# Minibinder variants against ribonuclease P protein

The target was the ribonuclease P protein component from Mycoplasmatota.

Target sequence: MFTKDNTLKKNWEFQKILAKKKQIVDKHLIIYFDESEDFKIGISMPKQFLNAVKRNHFKNQVRAILRKMNDITDSLKISCVLIARKTFFDLEFSIKEQEIRKIFERIKDGKTEKI

Starting binder: QNQLEGIDKAELRADLDAHIAGFERDLARVEAGEEPNEDEEDYAWKFIGSEEPMSRATLIKWISILRENERDILAQ

Predicted structure:
């Protein structure tokens, strides 16, 4: 179940993830990630394109989507920073959900291909 | 790894630059002598969800990491 315990809080946590140089880029999202004991996420919405109200709105949409993805948040052992690209903001909510699930599934597939 | 198939590199660079620019603005404010102001909402460290202000040293290191990652991503 996605809660506040699943959020990155300290600067060193973000820095550790960014320094690993493990990332996936797609049309709508960029994700930096590292292996972790629990699912942890920071959600970044670039300031240049959005005012504070819109940034909070889009962050809350992503949090609502994550609350619906217990199969990911309960089992995927990563710490990550999810960065929304410009084209993400105007997507329909259901498409945002599809795109977020797709990027996490790519991480899951990458972790299991080393057998 | 062909992560960038179908991705416009110029648009990707612009999006990565936008993310980095927030931290560059935070750095410029610190270098101008501003003390962290907890009442202000326009810090990049707040936008990523960090609970703590970033020192000058921290900002310099973050920007360097993010720029290196940008170069690595765009070289793919």

Every structure and binding outcome here was predicted by computation, and none was measured.

## I48S

The binder substitution I48S left predicted affinity about the same, so the starting design remained the incumbent. In helix 2, isoleucine had rested against target F14. Serine instead hydrogen-bonded to target R63 and the I43 backbone, while binder F47 reached F14, possibly compensating.

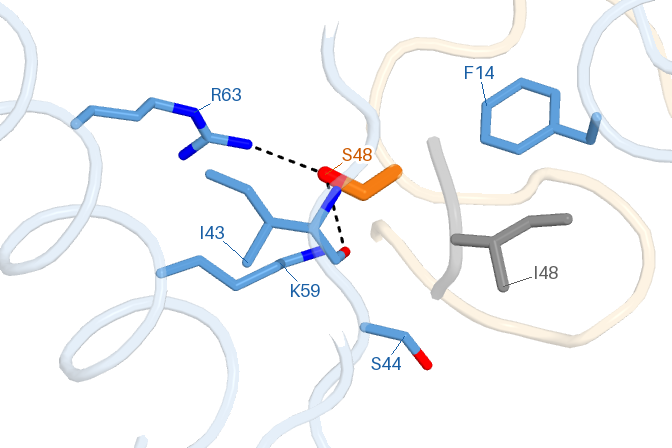
I48S near target F14, I43, K59 and R63, with the old side chain gray, the new one orange and target residues blue. Only one of the repeated predictions is pictured each time, with dashes for its possible hydrogen bonds; only those that persist from model to model count as bonds in the text.

## L4K and F47H

With L4K and F47H, the mutant was roughly level with the incumbent. Loop residue 4 lost its contact with target V25. Histidine 47 kept phenylalanine's contacts with target K47, R55 and K59 and added a hydrogen bond to R55. Neither substitution was kept.

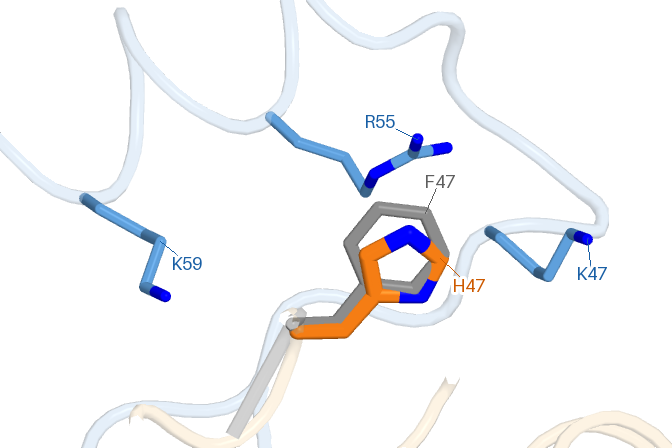
F47H beside target K47, R55 and K59.

## L16M, E52R and N69W

The mutant carrying L16M, E52R and N69W was predicted to bind more weakly. Methionine only grazed target I30, and loop residue 52 let go of target K10 and N11. In helix 3, tryptophan lay against target L18 and Y32 but lacked asparagine's hydrogen bond to the L18 backbone. The pose shifted, and no single substitution could be blamed.

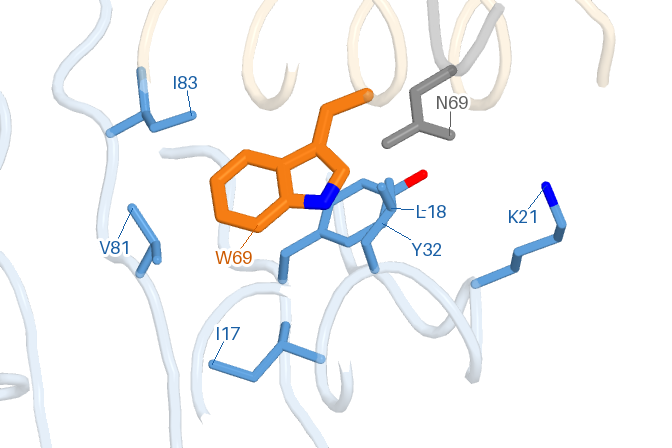
N69W among target L18, K21 and Y32.

## R25F

R25F made no appreciable difference by the score. Phenylalanine in helix 1 replaced a positive charge near target K47 with a nonpolar contact. Binder R29 then approached the same lysine, perhaps restoring the repulsion.

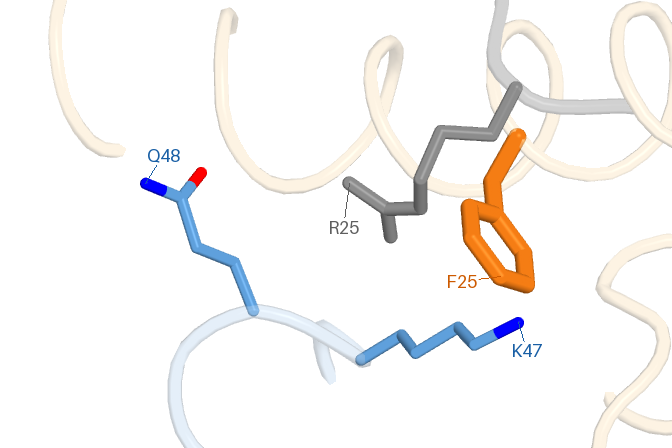
R25F next to target K47 and Q48.

## I7M and I73S

Predicted affinity decreased with I7M and I73S. Binder I7 had touched target D26, and I73 in helix 3 had covered target Q23, V25 and Y32. Neither replacement held a steady contact, and the binder moved on the target. Serine was probably too small and polar for that patch.

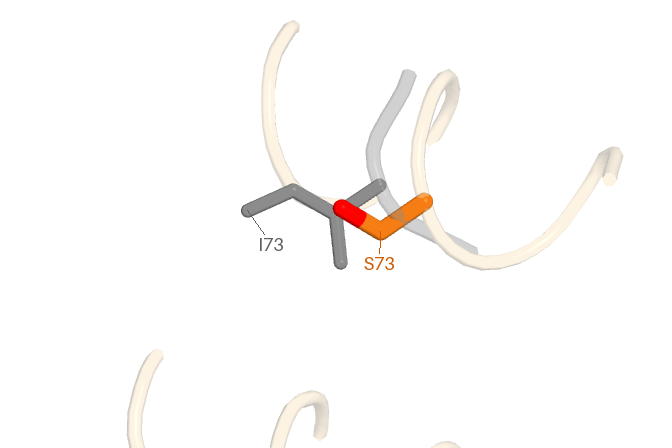
I73S, with the old binder overlaid on the new pose and no target residue near enough to draw.

## D15T, L16F and P53D

Together, D15T, L16F and P53D were computed to be unfavorable. Threonine in helix 1 still touched target R85 but could not form aspartate's salt bridge, and loop residue 53 lost its backbone hydrogen bond to target N11. These losses may have outweighed phenylalanine's added reach from target I30 to Y32.

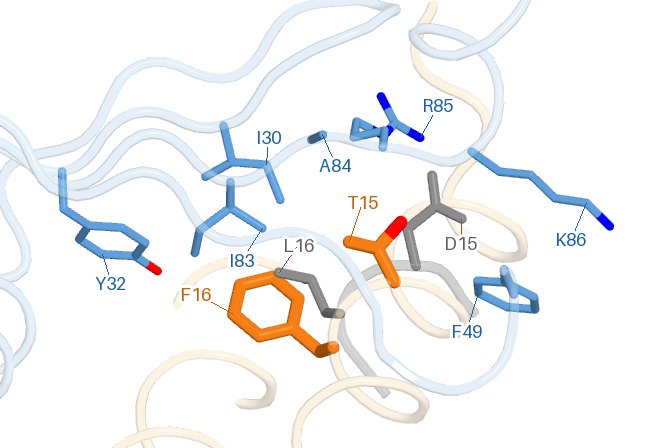
D15T and L16F near target I30, Y32 and R85.

## S50L

S50L increased predicted affinity, and this mutant became the incumbent. The loop serine had hydrogen-bonded to target N11, whereas leucine nestled against target K10, N11 and F14. Covering the aromatic ring and neighboring side-chain carbons was probably worth more than the polar bond.

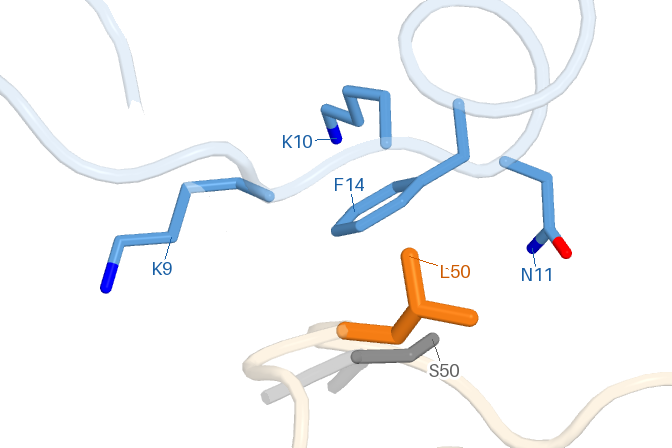
S50L beside target K9, K10, N11 and F14.

## Q3E, H19F and E51R

Combining Q3E, H19F and E51R gave a near tie with the incumbent, which stayed. In helix 1, phenylalanine traded histidine's hydrogen bond to target S44 for broader contact, including target F14, Y32 and V81. Residue 3 lost its hydrogen bond to the target V25 backbone, and residue 51 its salt bridge to target K10. Gains and losses may have cancelled.

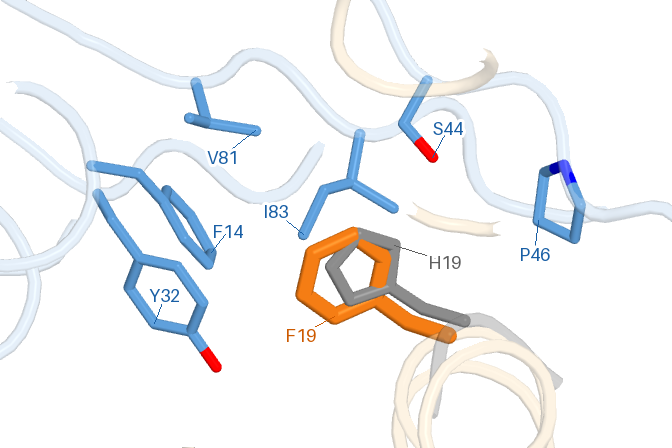
H19F among target F14, Y32, S44, V81 and I83.

## D8S, D15E and I73M

The D8S, D15E and I73M mutant was inferior by the score. Serine gave up a marginal contact with target R85, glutamate retained the salt bridge to it, and methionine met the same target residues as isoleucine. These contacts explained little, although binder L12 and L16 did separate from target R85 and I30, respectively.

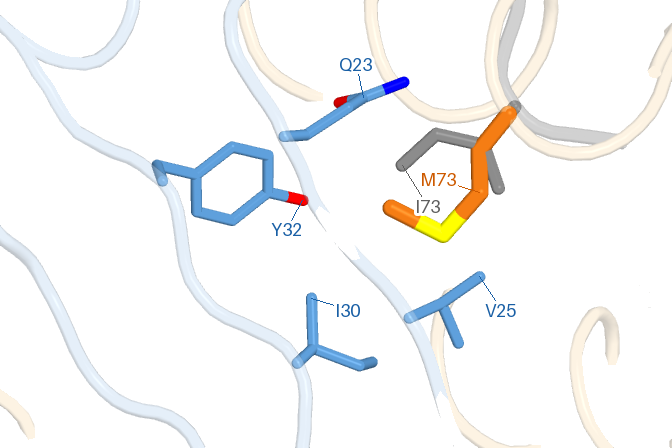
I73M near target Q23, V25 and Y32.

## E11S, L12P and I48A

Predicted affinity decreased sharply with E11S, L12P and I48A. Proline lost leucine's contacts with target V25 and I30, and binder Q3 and L4 also released V25. Residue 11 stayed peripheral, and alanine still touched target F14. Proline, lacking a backbone amide hydrogen, may have disrupted helix 1, though its effect was not isolated.

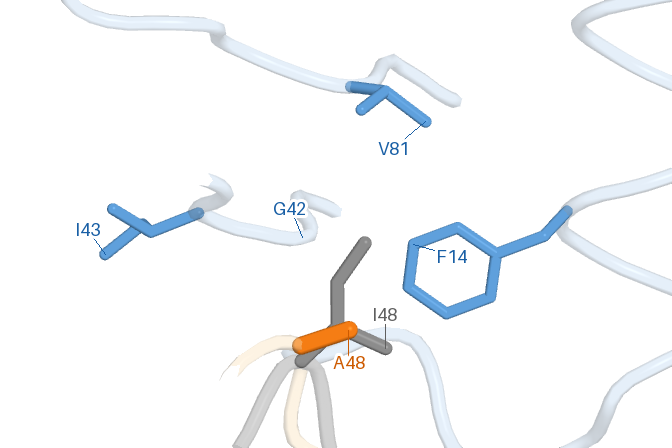
I48A beside target F14 and G42.

## E11D, L12V and I48M

E11D, L12V and I48M yielded a mutant predicted to bind more weakly. Aspartate only brushed target R85, as glutamate had, and methionine kept target F14 while exchanging G42 for S44. The shorter valine no longer reached target I30, suggesting that leucine's length mattered at position 12.

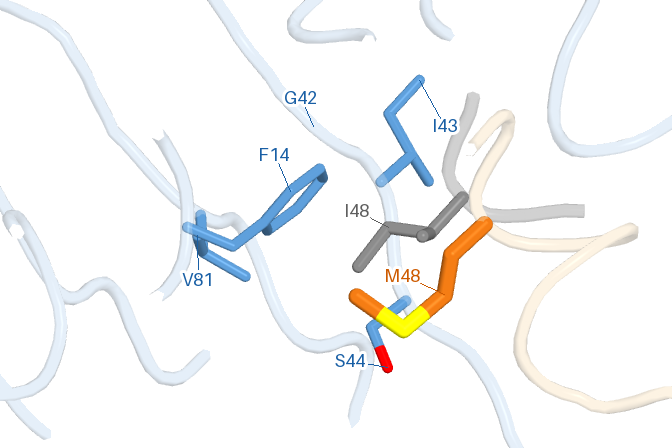
I48M near target F14, G42 and S44.

## Q76H

Q76H was computed to be unfavorable. The terminal glutamine had only skimmed target Q23, and histidine made no lasting contact. Binder I7 also slipped off target V25, but such small changes did not clearly account for the result.

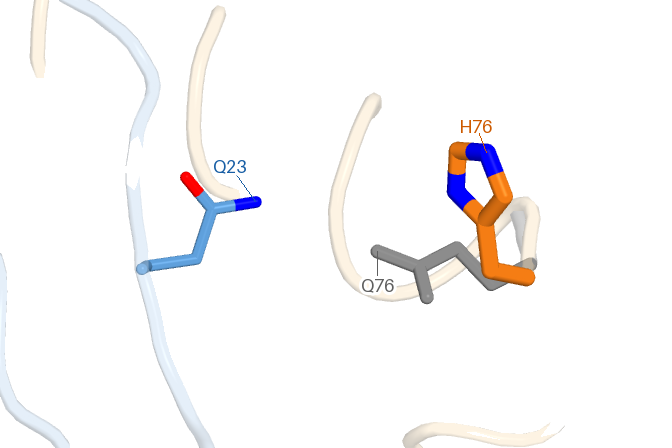
Q76H beside target Q23.

## I65L and D72L

With I65L and D72L, the mutant was predicted to bind more tightly, and both helix 3 substitutions were carried forward. Residue 65 extended its contact from target L18 to Q15 and A19. Leucine 72 replaced a salt bridge to target K21 with packing, plausibly along the lysine's hydrocarbon stem. Their separate contributions remained unknown.

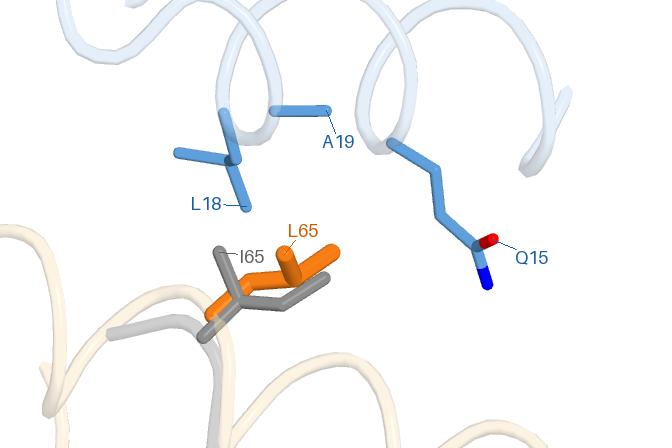
I65L facing target Q15, L18 and A19.

## F47I, L65A and L72Y

F47I, L65A and L72Y left predicted affinity essentially unchanged and were not kept. Isoleucine lost target S44 and M45 but reached K47, alanine retained only target L18, and tyrosine stayed against target K21. New contacts from binder E41 to target A52 and R55 may have offset the losses.

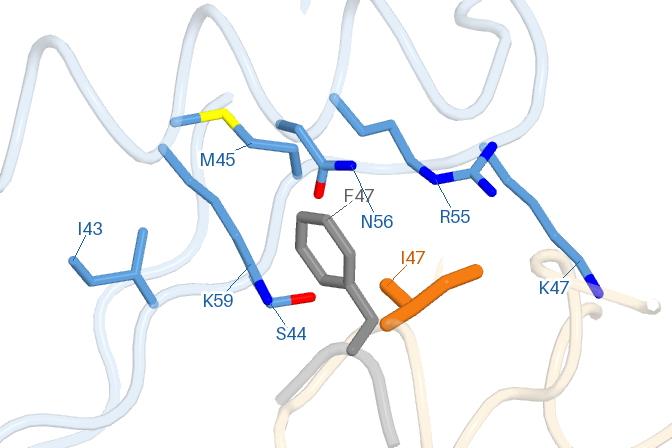
F47I among target S44, M45, K47, R55 and K59.

## H19F, F47Q and M54P

The H19F, F47Q and M54P mutant was superior by the score and became the incumbent. Phenylalanine 19 gave up the hydrogen bond to target S44 and settled against Y32, S44 and I83. Glutamine replaced aromatic packing with hydrogen bonds to target R55 and K59, plausibly suiting those basic side chains. Proline brought loop residue 54 into faint contact with target N11. H19F had also appeared in a tied mutant, so credit belonged to the combination.

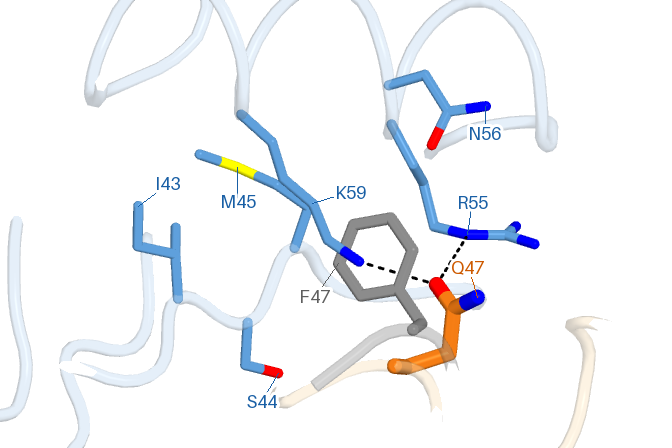
F47Q near target S44, M45, R55 and K59.

## Q3A and W62M

Q3A with W62M was computed to be about neutral, and the incumbent stood. Residue 3 remained at the fringe, near target V25. In helix 3, methionine preserved tryptophan's contacts with target N11, F14 and Q15, apparently enough to tolerate losing L18 and the Q15 hydrogen bond.

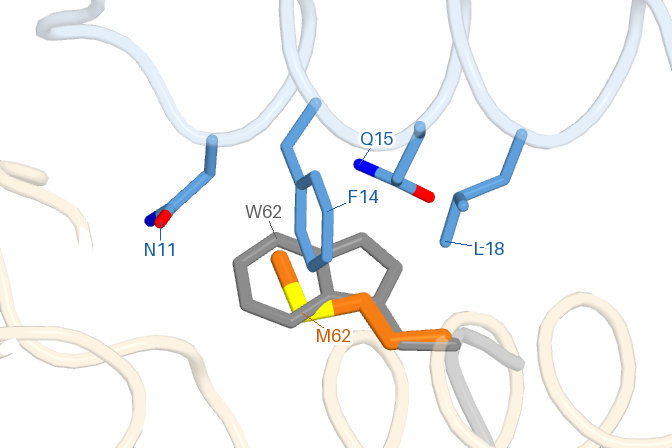
W62M beside target N11, F14, Q15 and L18.

## Q3E, K61R and W62I

The mutant with Q3E, K61R and W62I was comparable to the incumbent by the score and did not replace it. Of tryptophan's partners, isoleucine kept only target F14. Previously marginal positions may have compensated, as glutamate formed a salt bridge to target R106 and arginine a hydrogen bond to target Q15.

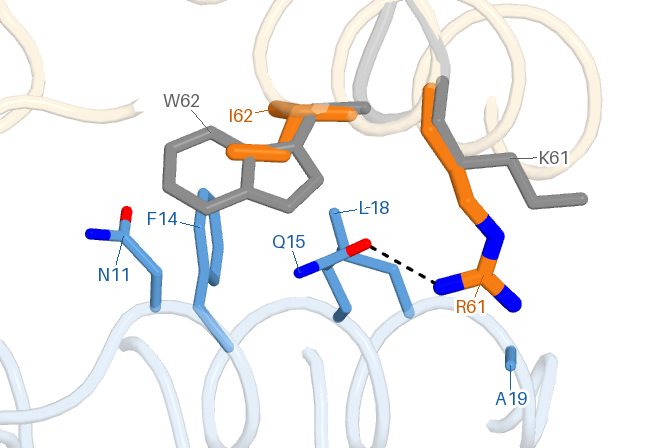
W62I and K61R near target N11, F14, Q15 and L18.

## Final design and target preferences

The best design carried H19F, F47Q, S50L, M54P, I65L and D72L. It was far superior to the start by the score, and its interface was predicted with confidence.

Final binder: QNQLEGIDKAELRADLDAFIAGFERDLARVEAGEEPNEDEEDYAWKQIGLEEPPSRATLIKWISLLRENERLILAQ

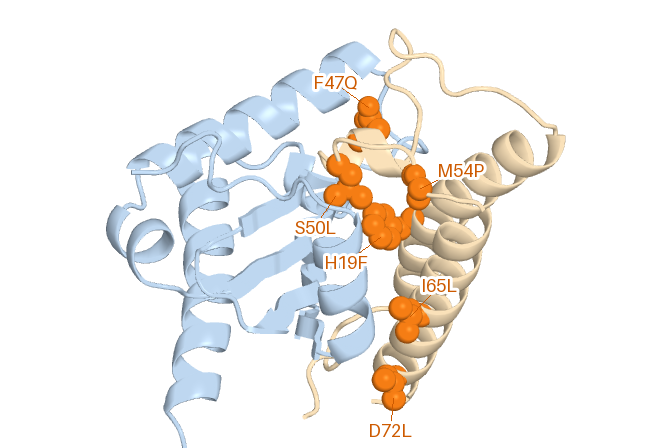
The final complex, with the target pale blue, the binder pale orange and side chains that differ from the start as orange spheres.

The predictions favored nonpolar side chains over the target's hydrophobic patches. The clearest case was binder L50 against target F14 and its neighbors, the only gain traced to a single substitution. Binder L12, L16, F19 and I73 covered the target strand surface of V25, I30, Y32 and I83. Leucines at binder positions 65 and 72 were favored as a pair beside target L18, A19 and K21.

Polar groups were favored where they had partners: binder D15 with target R85, binder Q47 with target R55 and K59, and binder N69 with the target L18 backbone. That evidence came from combined substitutions and was less direct. Binder positions 47, 48 and 62 each accepted quite different side chains in at least some mutants.

The predictions argued against proline or a shorter side chain at binder position 12, a small polar residue at 73, loss of the acid at 15 and tryptophan at 69, although each was tested alongside other substitutions. Histidine at 76 was disfavored on its own, for no clear structural reason.